Minibinder design against a Sphingomonas phasin family protein

The binder covers a largely hydrophobic surface of a Sphingomonas phasin family protein, formed by two helical stretches and the short loop between them. It is a 71-residue minibinder that meets this surface mainly with its first two helices. All structures and outcomes here are computed by modelling rather than measured.

Target sequence: MVDINEFANKAKEAFDEKIADPARKAHLKFVEGGSNLGLRMLDQAESNTREAFAAMRQVASAQDLSQVMKIQGDFIREQSNRSVNQAREIGELIMKFGREVVTPTKEE

Starting binder sequence: MTEEELVQELADLVDELKSRELKPEAMEVIANALEFAASAIGGLSPSTRRAMRRLIRDYREEARRRIEAAE

At the start, the binder's first helix lays L6, E9, L13 and L17 along target T49, F53, M56, R57 and A60, and binder R20 follows in a loop. The second helix reaches across to target L65, V68, Q72, F75, I76 and Q79. Each trial alters the parent, meaning the best design so far, and is compared with it.

The first trial changes E to K at position 9, and the variant's affinity is estimated to be lower than the parent's. In the parent's first helix, E9 lies against target F53 and forms a salt bridge with target R57. The variant cannot be placed with confidence, but lysine probably replaces that attraction with repulsion between positive charges.

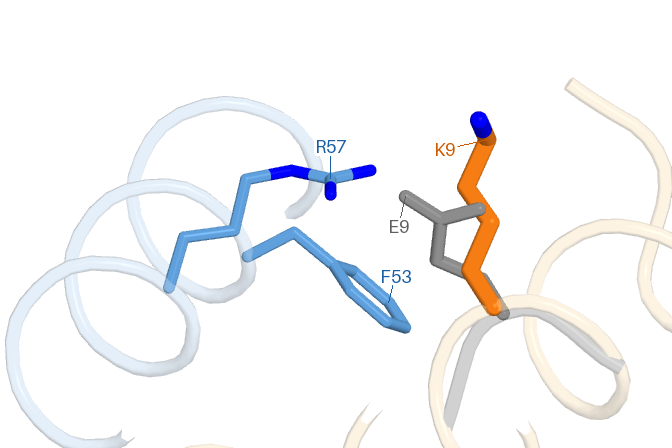
E to K at position 9 is overlaid on the parent's pose near target F53 and R57, with the old side chain gray, the new one orange and target residues blue. Each close-up shows one of several predicted models, with close polar atoms joined by dashes; a bond that most other predictions lack is treated as absent in the text.

With L changed to M at position 6, the binder is predicted to outperform the parent by a wide margin. This first-helix residue touches target T49 and F53 both before and after, and binder M1 now joins it against F53. The flexible, unbranched methionine may let the binder's N-terminal end settle more closely around the aromatic ring. This variant becomes the parent.

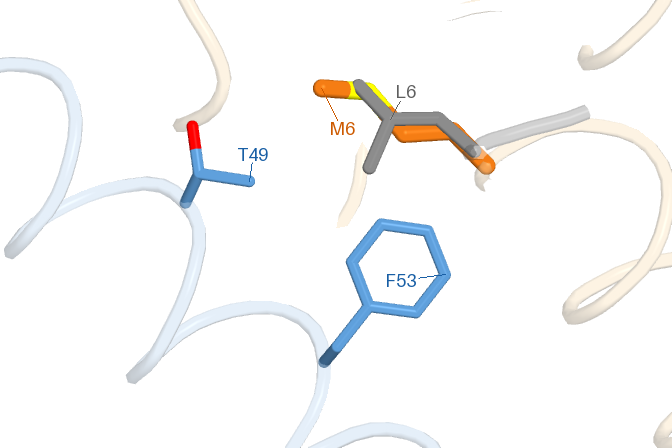
L to M at position 6 is shown with target T49 and F53.

Changing R to Y at position 20 together with I to M at position 41 is predicted to destabilize the complex greatly. Both are loop residues. R20 hydrogen bonds to the backbone of target A60 and A62, while I41 rests on target T49, A52 and F53. No reliable pose emerges for the variant. Tyrosine may be unable to reproduce arginine's hydrogen bonds, and methionine may fit less snugly, but their effects cannot be separated.

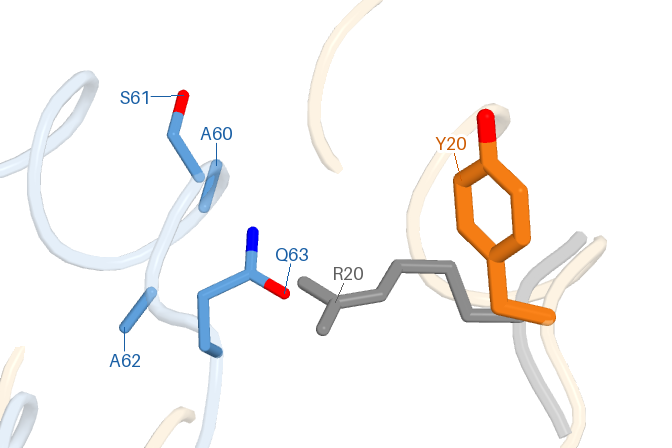
R to Y at position 20 is overlaid on the parent's pose beside target A60, S61, A62 and Q63.

The expected consequence of L to F at position 13 is much weaker binding. From the first helix, L13 nestles against target M56 and R57. The model finds no convincing placement with phenylalanine, whose large, rigid ring may not fit the space available.

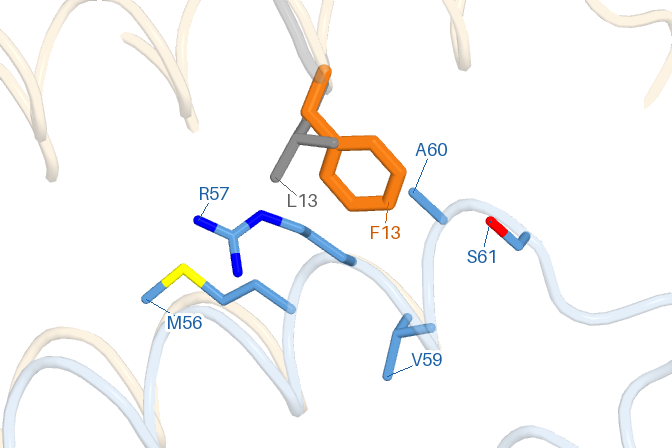
L to F at position 13 is overlaid on the parent's pose near target M56, R57 and A60.

In the computational screen, L to F at position 10 with L to E at position 13 is predicted to weaken binding sharply. L10, also in the first helix, only grazes target F53 and M56, whereas L13 sits firmly against M56 and R57. The variant's pose is uncertain. Burying glutamate beside methionine could be costly even with arginine nearby, though the added bulk at position 10 may also contribute.

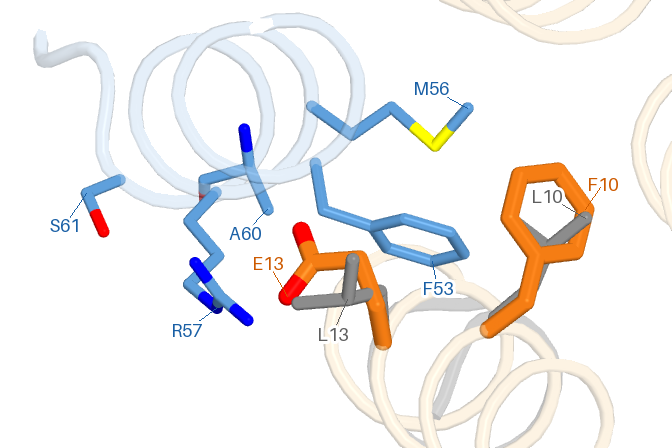
L to F at position 10 and L to E at position 13 are overlaid on the parent's pose near target F53, M56 and R57.

The variant with M to D at position 1 has an estimated affinity far below the parent's. The terminal M1 leans on target F53, while aspartate makes no lasting contact with the target. A short, charged side chain is presumably a poor substitute for methionine's nonpolar cover over the ring.

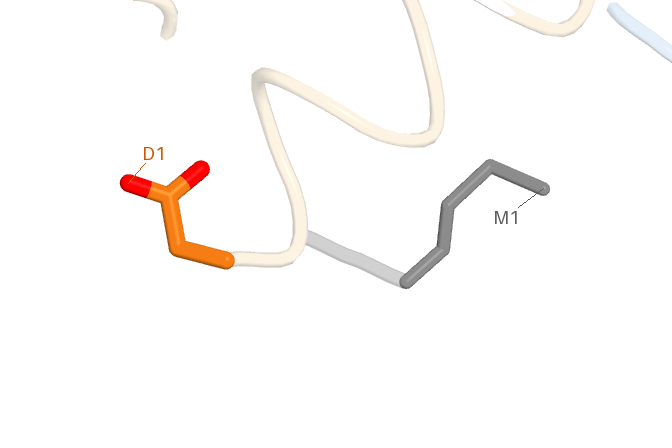
M to D at position 1 is shown with the parent laid onto the new pose and no target residue close enough to draw.

With F changed to M at position 36, the binder roughly matches the parent in the prediction. In the second helix, F36 contacts target F75 and I76. Methionine keeps I76 but trades F75 for Q72, and binder A33 stops packing against Q72. The contacts appear to rearrange with little net effect, so an aromatic ring seems dispensable here. The parent stays.

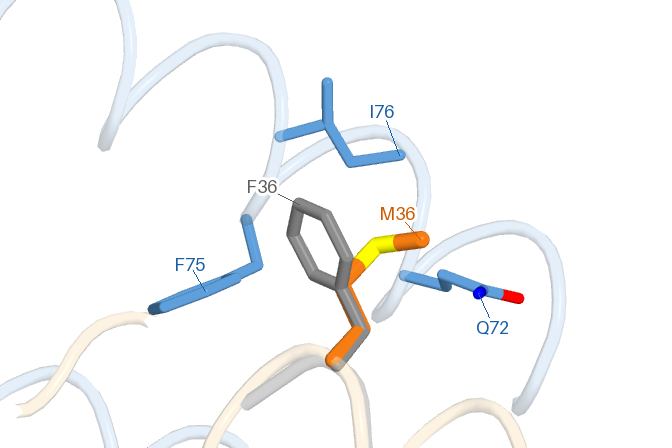
F to M at position 36 is shown with target Q72, F75 and I76.

Changing E to Y at position 9 is predicted to leave the complex much less stable. Tyrosine might seem a natural neighbor for target F53, but it cannot form glutamate's salt bridge with target R57, and the variant has no dependable pose. Together with the lysine result, this suggests that the negative charge matters.

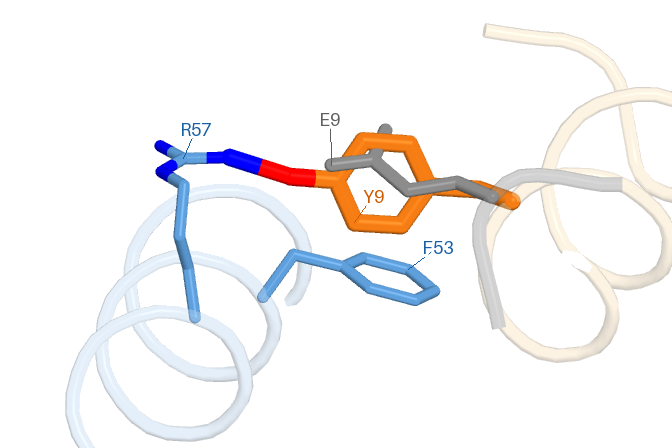
E to Y at position 9 is shown with target F53 and R57.

For A to S at position 38, the modelled consequence is essentially preserved binding. Both residues only brush target M56 from the second helix. A small hydroxyl group at this marginal contact seems to cost little and add little, and the change is not kept.

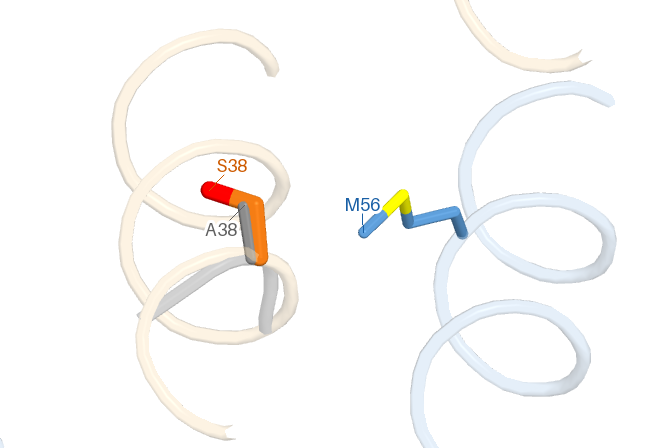
A to S at position 38 is shown near target M56, with the parent laid onto the new pose.

The screen predicts that L to D at position 34 weakens binding severely. L34, in the second helix, presses against target M56, and the aspartate variant cannot be confidently positioned. The likely cause is a charge forced into a nonpolar contact, where it loses water without gaining a partner.

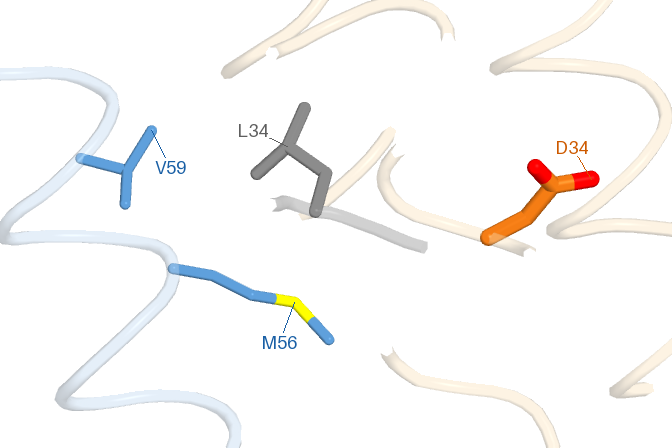
L to D at position 34 is overlaid on the parent's pose near target M56 and V59.

With M to W at position 1, affinity is estimated to be much lower than the parent's. Tryptophan keeps methionine's contact with target F53 and also reaches target T49, so the contacts do not explain the loss. Being hydrophobic and touching more of the target is evidently not enough at this position.

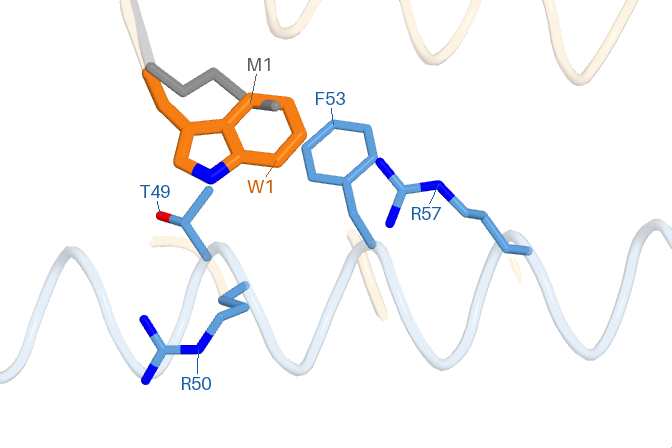
M to W at position 1 is shown near target T49, R50, F53 and R57, with the parent laid onto the new pose.

With L to I at position 13 and F to Y at position 36 in place, the binder is predicted to outperform the parent. The partners stay the same: target M56 and R57 for position 13, and target F75 and I76 for position 36. Isoleucine alters the branching without adding volume, and tyrosine keeps the ring while adding a hydroxyl. A subtly improved fit is plausible, but neither change can be credited alone. Both are carried into the new parent.

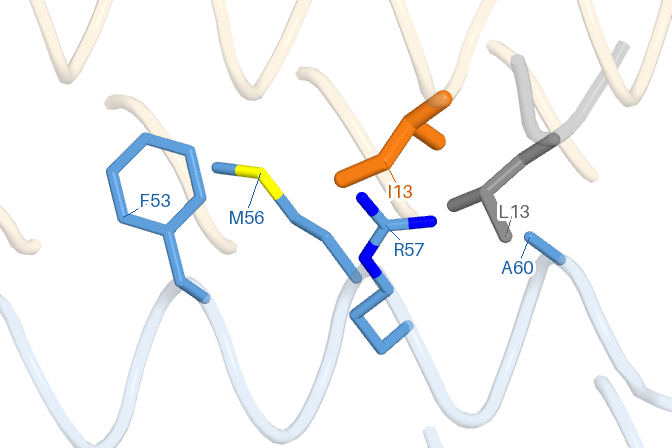
L to I at position 13 is shown with target F53, M56, R57 and A60.

Changing L to F at position 17 along with L to M at position 34 destabilizes the modelled complex considerably. In the parent, L17 of the first helix meets target A60, and L34 meets target M56. The variant gives no trustworthy pose. Both replacements are hydrophobic, which points to size or shape as the problem, without showing which position is responsible.

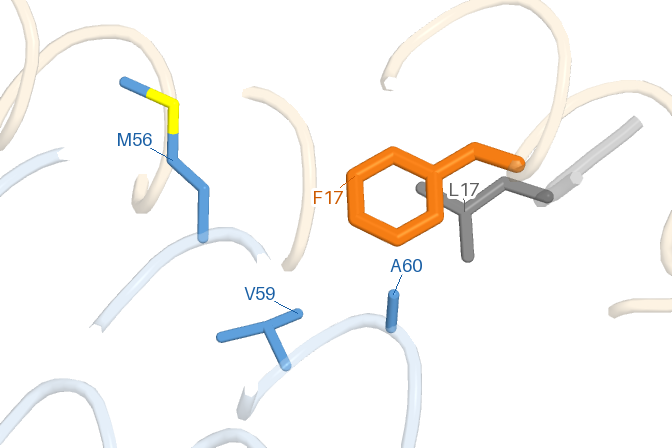
L to F at position 17 is shown with target M56, V59 and A60.

The predicted consequence of I to K at position 13 is greatly weakened binding. Isoleucine lies against target M56 and R57, and lysine would bring a positive charge into that nonpolar contact, next to an arginine. The variant's placement is unresolved, but the results at this position are consistent with a need for a medium-sized aliphatic side chain.

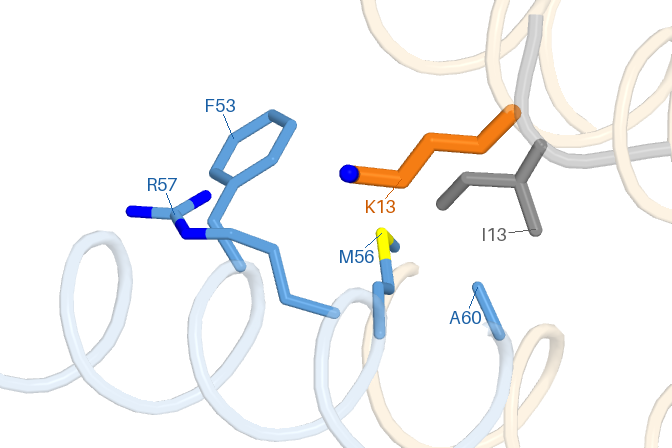
I to K at position 13 is shown with target F53, M56, R57 and A60.

In the screen, L to W at position 22 is predicted to strengthen binding. L22, in the loop between the binder's first two helices, has no persistent contact with the target. Tryptophan reaches D64 in the target's loop and V68 in the helix beyond. Its broad ring probably extends the interface over surface that leucine cannot cover. This variant becomes the parent.

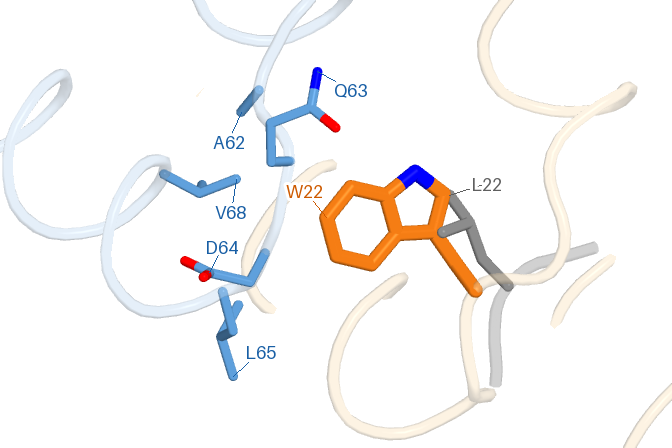
L to W at position 22 is shown with target A62, Q63, D64, L65 and V68.

The variant combining E to Y at position 9 with R to L at position 20 has a far lower estimated affinity than the parent. Y9 stays against target F53 and hydrogen bonds to target R57 in place of the salt bridge, while binder E16 takes up a salt bridge with R57. L20 loses arginine's hydrogen bonds to the backbone of target A60 and A62 and scarcely reaches A60. The new polar contacts apparently do not compensate. Since tyrosine at position 9 already fares badly alone in an earlier parent, the cost of losing R20 remains unclear.

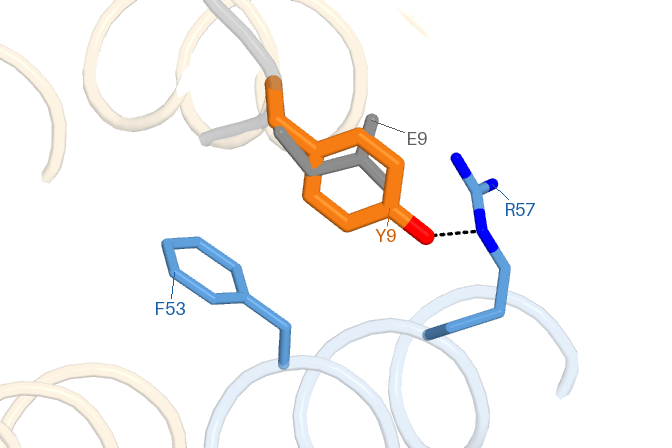
E to Y at position 9 is shown with target F53 and R57.

With A changed to M at position 37, the binder is expected to perform about as well as the parent. A37, in the second helix, contacts target A52, M56 and F75. Methionine keeps M56 and F75, leaves A52, and extends to target A55, V59, I71 and Q72, while binder I30 loses its contact with V59. There seems to be room for a longer side chain, but the gains may be offset by the lost packing. The parent is retained.

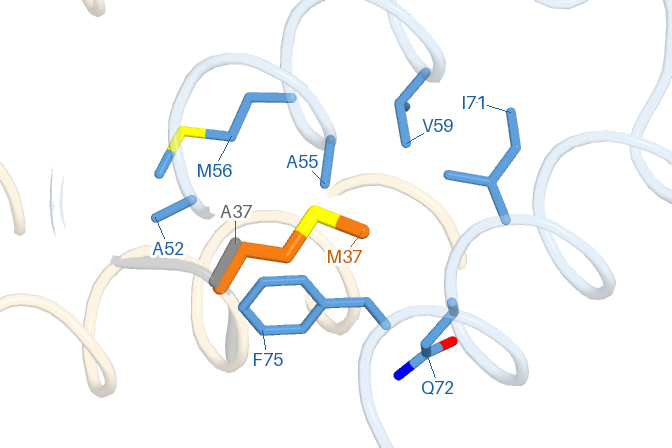
A to M at position 37 is shown with target A52, A55, M56, V59, I71, Q72 and F75.

Changing A to G at position 33 and L to V at position 34 leaves the predicted stability of the complex about the same. G33 keeps alanine's backbone hydrogen bond to target Q72 but gives up its packing there, and V34 still touches target M56. Elsewhere, binder I13 gains contact with target F53, binder E16 with target A60, and binder L17 with target V59. The smaller second-helix residues may let the first helix settle closer, balancing what is lost. These changes are not kept.

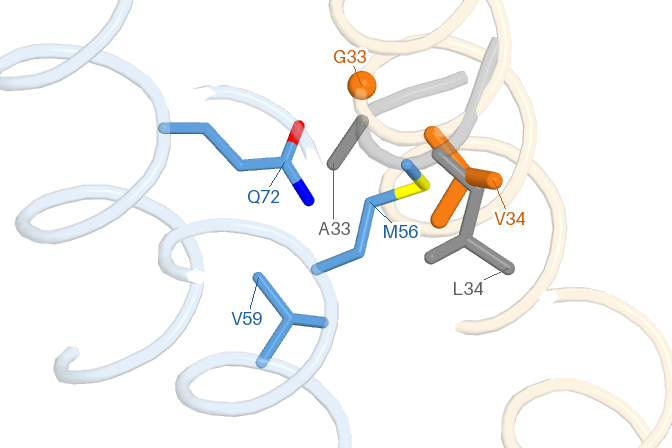
A to G at position 33 and L to V at position 34 are shown with target M56, V59 and Q72.

The best design overall carries L to M at position 6, L to I at position 13, L to W at position 22 and F to Y at position 36. It is predicted to bind far better than the starting design, and its interface is modelled with confidence.

Final binder sequence: MTEEEMVQELADIVDELKSREWKPEAMEVIANALEYAASAIGGLSPSTRRAMRRLIRDYREEARRRIEAAE

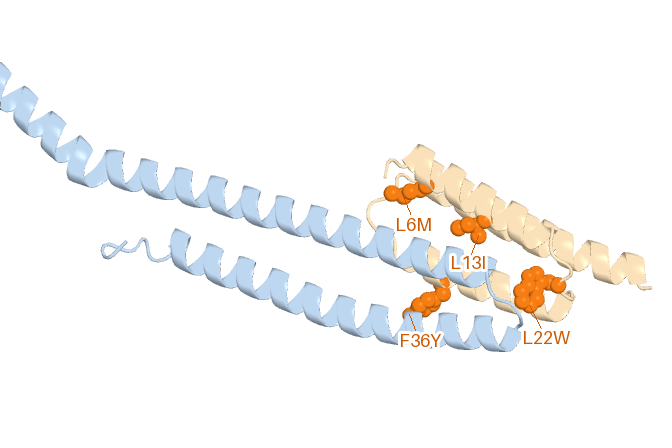
The final complex is shown with the target pale blue, the binder pale orange and the side chains that differ from the start as orange spheres.

The predictions favor a binder that covers target F53 and M56 with well-fitted nonpolar side chains. Around F53, they favor methionine at binder positions 1 and 6, with I41 alongside. Against M56, they favor isoleucine or leucine at position 13 and an aliphatic residue at position 34. An acidic residue at position 9 is preferred, paired with target R57. Binder L17 and R20 are worth keeping against the target's A60 region, although neither is tested alone.

Further along the target, the predictions favor tryptophan at binder position 22 to cover D64 and V68. Binder A26, V29 and I30 supply nearby nonpolar contacts, and Y36, A37 and A40 cover target F75 and its neighbors. Positions 33, 36, 37 and 38 tolerate the substitutions tried. The predictions argue against giving up the charge at position 9, placing charges in the nonpolar contacts at positions 1, 13 and 34, and putting large aromatic rings at positions 1 and 13. Added bulk is favored only at the loop edge, where it reaches target surface that the smaller residue leaves uncovered.